Biochemist: The target is the cyclin-dependent kinases regulatory subunit from Caenorhabditis briggsae, and the binder is a 74-residue minibinder.

Target sequence: MTTGSNDFYYSNKYEDDEYEYRHVHVTKDVAKLIPKNRLMSETEWRSLGIQQSPGWIHYMIHGPERHVLLFRRPLPNAQKTVRGGGGTSAVGVR

Starting binder: NGSAAAALNAGISVETLREALIGVKRFIKSFHAQFLRMVKEGLLSEWEIRRYRLHIRAPREEYRRMLALYRRKQ

Backbone model:
């Protein structure tokens, strides 16, 4: 028997200048376990069965649709914008 | 397209997708109303207004993708 298999809907990502965003639609049963008035930590939303890469932050509660979880994470700055600064060791390389 | 979401959504049930469609449609309406109130109350800078408009437009595009997927599972 496999555990952690959840029938959720994961939206495509969208982004602004600073963050990328994703919505996760959980099932009715899982929605019952969501705190009504506080944001969840990574450990907490993973415990609900959400399986997405690290770094996603539950950043906003949209009260009318509590089963729609709103996530964002910072864009990978060095990889997206500047060739001259390429990578974390740019100072050491140049 | 967002092929990474397709992998995450592999095996999604028709019931879950139907509920997600209802949810995203309601989200768009209520989030838009919240945005308009915040604009009227002077709570948002011009930069924030542009960001909020993105957060309305992108879920509308997502709704179309979800609807197409739902219809294929009918």

Where do they meet?

Structural biologist: The binder's three helices lie against the target's strands and neighbouring loops, a surface rich in tyrosines, histidines and acidic residues. All structures and binding effects here are computed, not measured.

Biochemist: Does P59F make the binder bind better?

Structural biologist: Yes, predicted binding rises greatly, and this mutant becomes the reference. Pro59, in helix 3, only grazes the target's His23, whereas phenylalanine rests against both His23 and Leu70. The ring probably fills space over the strands, and removing proline may also steady the helix.

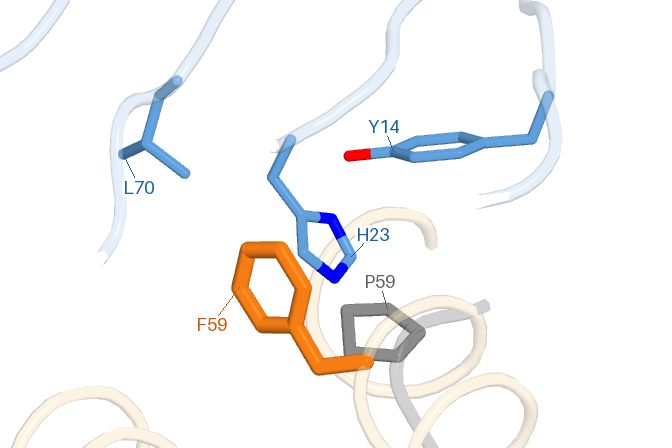
P59F, with the old side chain gray, the new one orange, and target residues Tyr14, His23 and Leu70 blue. In every panel, a dashed line is a polar contact in that particular model; only those that persist from model to model count as bonds in the text.

Biochemist: Could N1E weaken the interaction?

Structural biologist: Unlikely; predicted binding stays similar, so the reference stands. At the binder's tip, Asn1 brushes the target's Lys13 and Arg94, while glutamate lies against Ser53. Binder Arg51 loses its salt bridges to target Asp16 and Glu18, with no evident net cost.

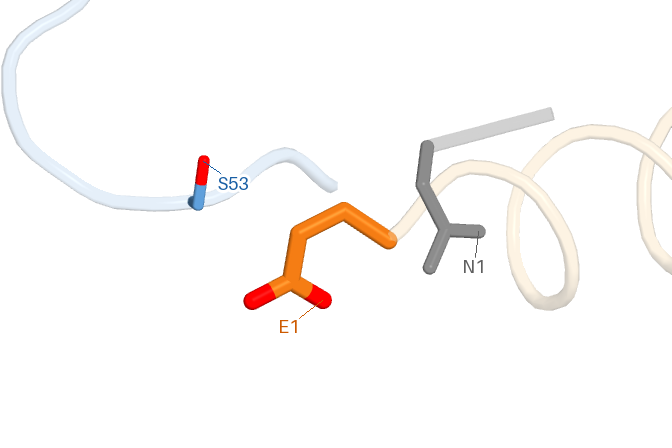
N1E near target Ser53, with the old binder laid onto the new pose.

Biochemist: Is E62W a downgrade from the reference?

Structural biologist: Yes, a predicted downgrade, so Glu62 stays. From helix 3, it hydrogen-bonds to the target's Tyr9 and the backbone of Asn12. Tryptophan spreads further, reaching target His25 and Val68, but makes neither bond. The wider contact apparently cannot replace those polar links.

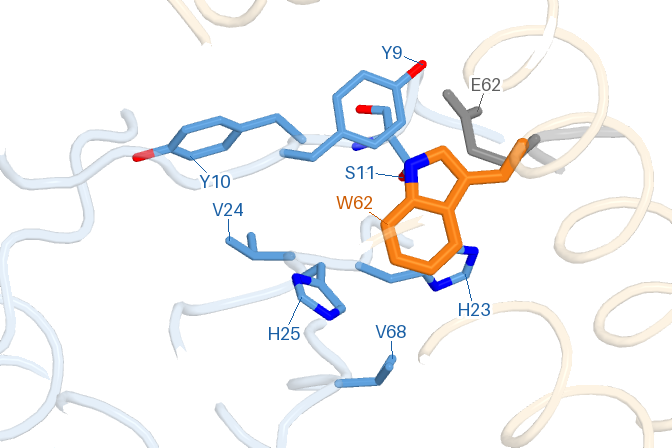
E62W among target residues including Tyr9, Ser11, His23, His25 and Val68.

Biochemist: L54K: keep or toss?

Structural biologist: Either, as modelled binding is about the same; the reference retains leucine. Leu54, in helix 3, sits against the target's Tyr14 and Asp16. Lysine keeps the Asp16 contact and exchanges Tyr14 for a hydrogen bond to the Glu15 backbone, seemingly an even trade.

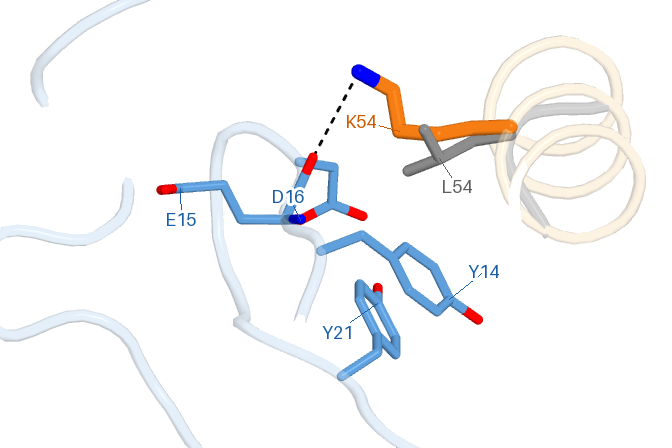
L54K with target Tyr14, Glu15, Asp16 and Tyr21.

Biochemist: Does N9Y lose or gain affinity?

Structural biologist: It is predicted to lose a great deal, and is dropped. Asn9, in helix 1, nestles against the target's Tyr9 and Tyr10 and hydrogen-bonds to the Tyr10 backbone. The mutant cannot be placed reliably on the target, so there are no new contacts to explain the loss.

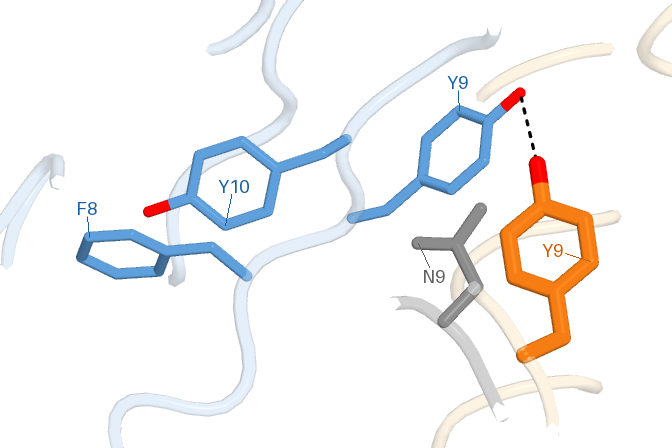
N9Y with target Phe8, Tyr9 and Tyr10.

Biochemist: Does Y52L improve binding?

Structural biologist: No, the prediction is that it probably binds worse, so Tyr52 remains. Leucine at this helix 3 position makes fuller contact with target Met60 than tyrosine does. However, binder Leu54 leaves target Asp16, and binder His55 loses its hydrogen bond to target Tyr14, which may outweigh the gain.

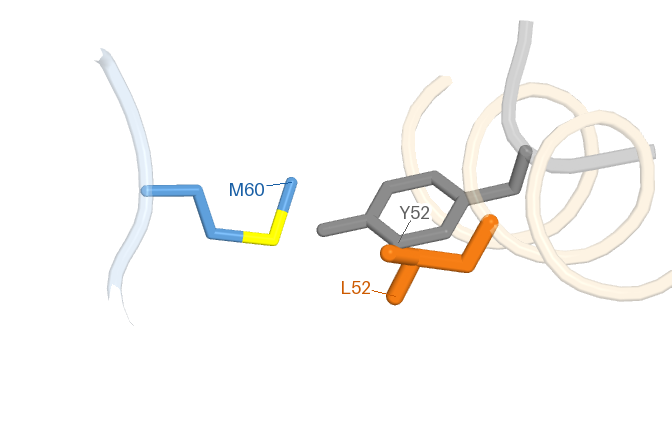
Y52L beside target Met60.

Biochemist: Could R65A weaken the interaction?

Structural biologist: Yes, it likely weakens predicted binding, and is set aside. Arg65, in helix 3, leans on the target's Asn12, while alanine only skims the target's Tyr9. Binder Arg51 also loses its salt bridges, but N1E tolerates that, so the cause is uncertain.

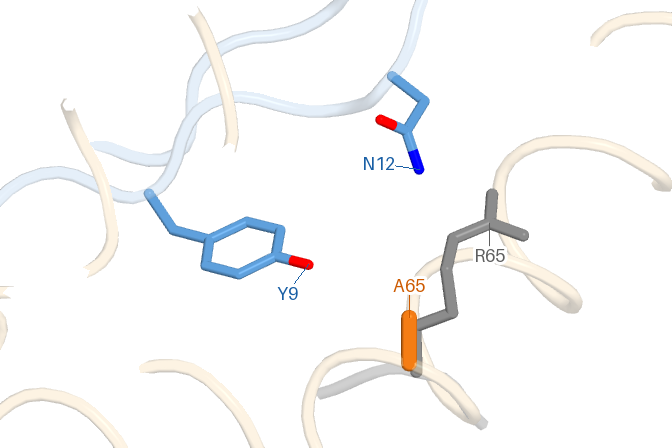
R65A with target Tyr9 and Asn12.

Biochemist: Should R26N count as a downgrade?

Structural biologist: Probably, by the predictions, so Arg26 stays. Either side chain at this helix 2 position makes only marginal contact with target Glu65. Losing a positive charge near that acid may matter, as may the lost hydrogen bond from binder His55 to target Tyr14, but the contacts do not settle it.

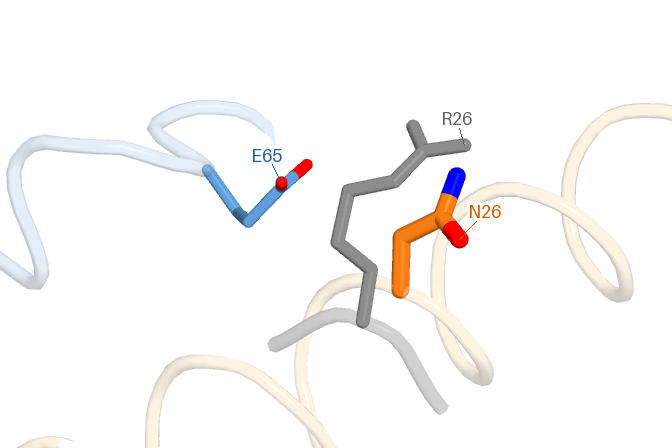
R26N beside target Glu65.

Biochemist: Keep or toss S30Q?

Structural biologist: Toss; computed binding is far worse. Ser30, in helix 2, hydrogen-bonds to the target's His62. Glutamine does too, and presses against the ring, but binder Phe27 loses contact with target Glu65 and Val68, and binder Phe31 loses its backbone hydrogen bond to His62. The longer side chain may push its neighbours out of place.

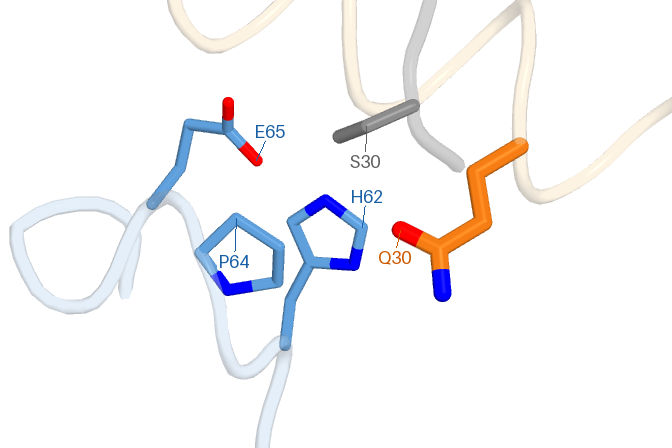
S30Q with target His62, Pro64 and Glu65.

Biochemist: Does T16Y gain or lose affinity?

Structural biologist: It probably loses predicted affinity, so the reference holds. Thr16, in helix 2, touches and hydrogen-bonds to the target's Asp7. Tyrosine bonds to the backbones of Asp7 and His25 and reaches Phe8 and Thr27, while binder Arg51 loses its salt bridges. The richer local contacts do not explain the result.

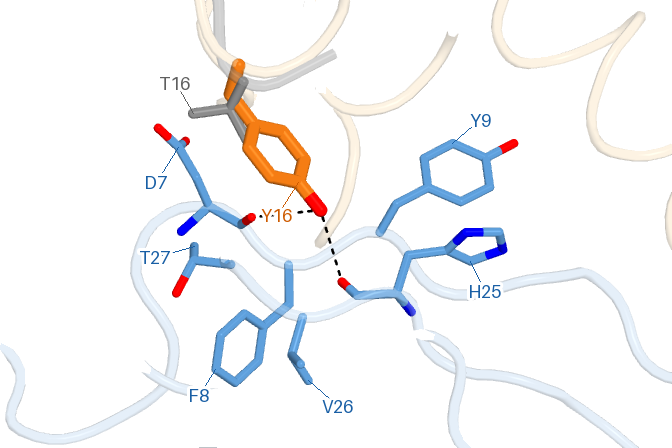
T16Y with target residues including Asp7, Phe8, His25 and Thr27.

Biochemist: Does I12V make it bind better?

Structural biologist: No, modelled binding is probably worse, and Ile12 stays. From the loop between the first two helices, isoleucine lies against the target's Asp7 and Tyr9. Valine, one carbon smaller, scarcely reaches Asp7 and Phe8, which suggests that the extra length is useful.

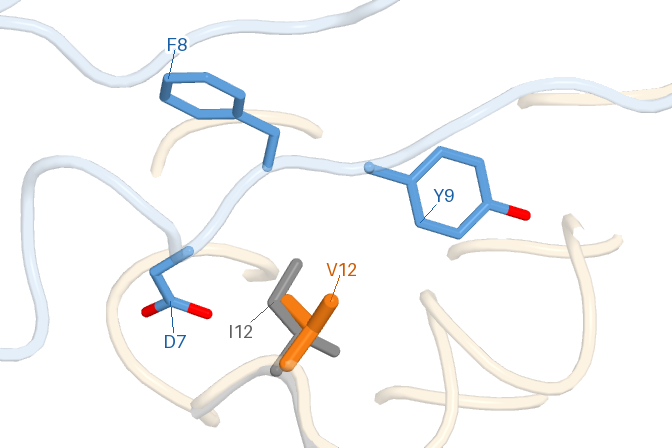
I12V with target Asp7, Phe8 and Tyr9.

Biochemist: Could A58V weaken the interaction?

Structural biologist: Unlikely; it is expected to stay similar, and Ala58 is retained. Both side chains meet the target's Tyr14 from helix 3. A few other contacts shift, and binder His55 loses its hydrogen bond to Tyr14, so that bond alone seems not to be decisive.

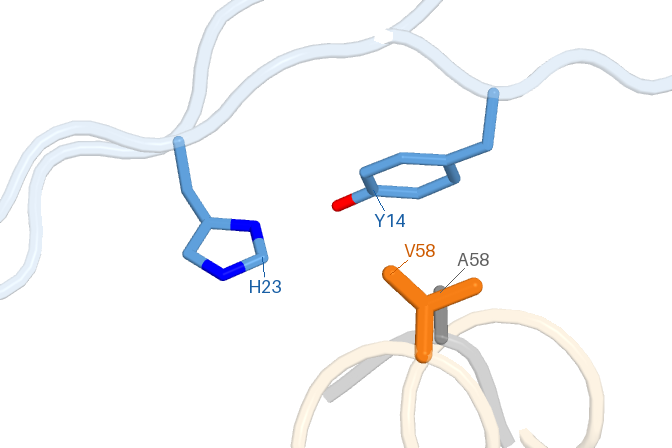
A58V with target Tyr14 and His23.

Biochemist: Is W47K a step down from the reference?

Structural biologist: No, a predicted upgrade, and it joins P59F in the reference. Trp47, in helix 3, hardly engages the target's Asp17, whereas lysine forms a salt bridge with Glu18. A positive charge plausibly suits this acidic loop better than a bulky ring. Binder Arg26 also gains a salt bridge to target Glu65.

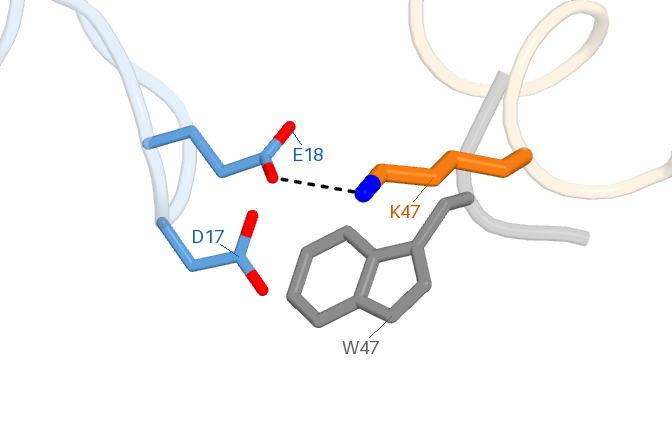
W47K with target Asp17 and Glu18.

Biochemist: V24F: keep or toss?

Structural biologist: Keep; predicted binding improves, making this the new reference. The binder's Val24, in helix 2, contacts the target's His25. Phenylalanine holds that contact and extends to His23 and Val68, probably covering more of the strand surface.

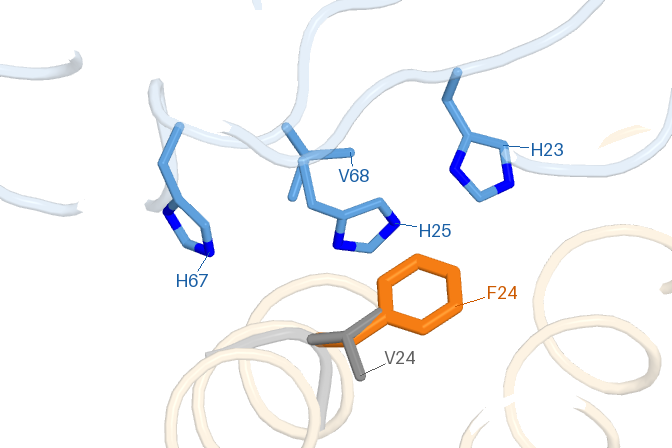
V24F with target His23, His25, His67 and Val68.

Biochemist: Does R65H lose or gain affinity?

Structural biologist: Neither, by the predictions, so Arg65 stays. Histidine only brushes the target's Tyr9 and Asn12, but binder Ala5 and Glu62 pick up contacts with Asn12. That may compensate for the missing arginine, and could be why histidine is tolerated where alanine probably is not.

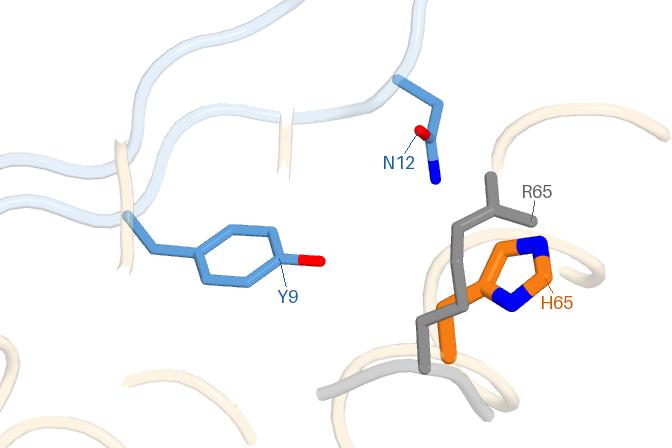
R65H with target Tyr9 and Asn12.

Biochemist: On the present reference, does N9Y improve binding?

Structural biologist: No, predicted binding stays about the same, and Asn9 remains. The new tyrosine rests on the target's Tyr9 but gives up the contact and hydrogen bond with Tyr10, which binder Ala5 and Leu8 also leave. The same mutation fares far worse on the earlier reference, so perhaps Lys47 and Phe24 make the binder less dependent on helix 1.

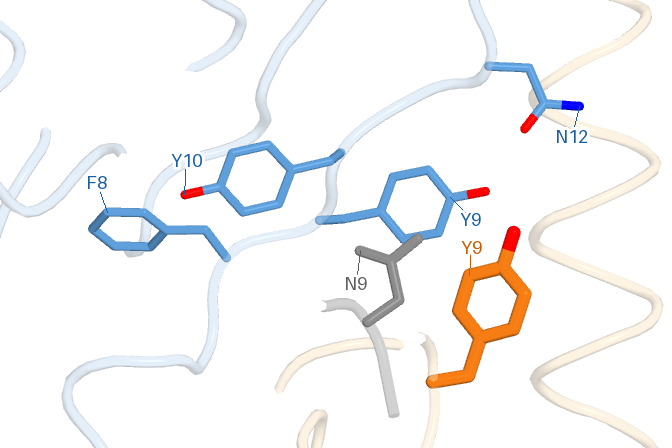
N9Y with target Phe8, Tyr9, Tyr10 and Asn12.

Biochemist: Which design is best overall?

Structural biologist: The one carrying P59F, W47K and V24F. It is predicted to bind far better than the start, with a confidently modelled interface.

Final binder: NGSAAAALNAGISVETLREALIGFKRFIKSFHAQFLRMVKEGLLSEKEIRRYRLHIRAFREEYRRMLALYRRKQ

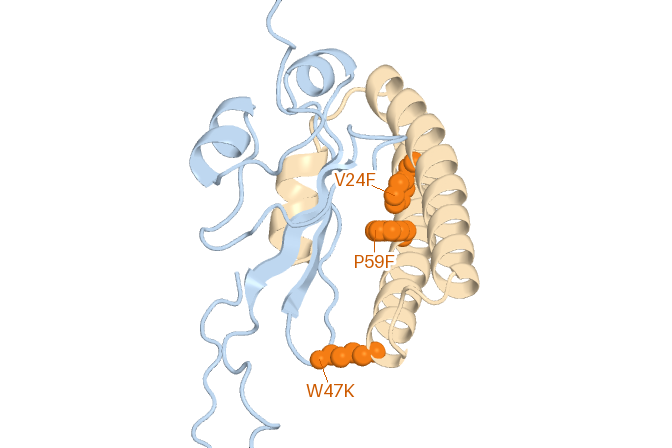
The final complex, with the target pale blue, the binder pale orange, and the side chains from P59F, W47K and V24F as orange spheres.

Biochemist: What does this target want from a binder?

Structural biologist: The predictions favor aromatic rings over its strands. Phenylalanine at binder position 59, against target His23 and Leu70, brings the largest gain, and another at 24 covers His23, His25 and Val68. Binder Phe27 and Phe31 extend that patch toward target Met60 and His62, while binder Leu54, His55 and Ala58 gather around target Tyr14.

Around this core, they favor positive charges facing the target's acids: Lys47 at Glu18, Arg51 at Asp16 and Glu18, and probably Arg26 at Glu65. They also favor a hydrogen-bonding glutamate at 62 and a small serine at 30, and probably the binder's existing Ile12, Thr16 and Tyr52. Positions 1, 54 and 58 accept the replacements tried without benefit.

The predictions argue against glutamine at 30, tryptophan at 62 and probably alanine at 65. Asparagine is the safer choice at 9, where tyrosine is tolerated in only one background. Added bulk seems to pay where it covers open strand surface, and is best avoided where a smaller polar side chain already makes a hydrogen bond.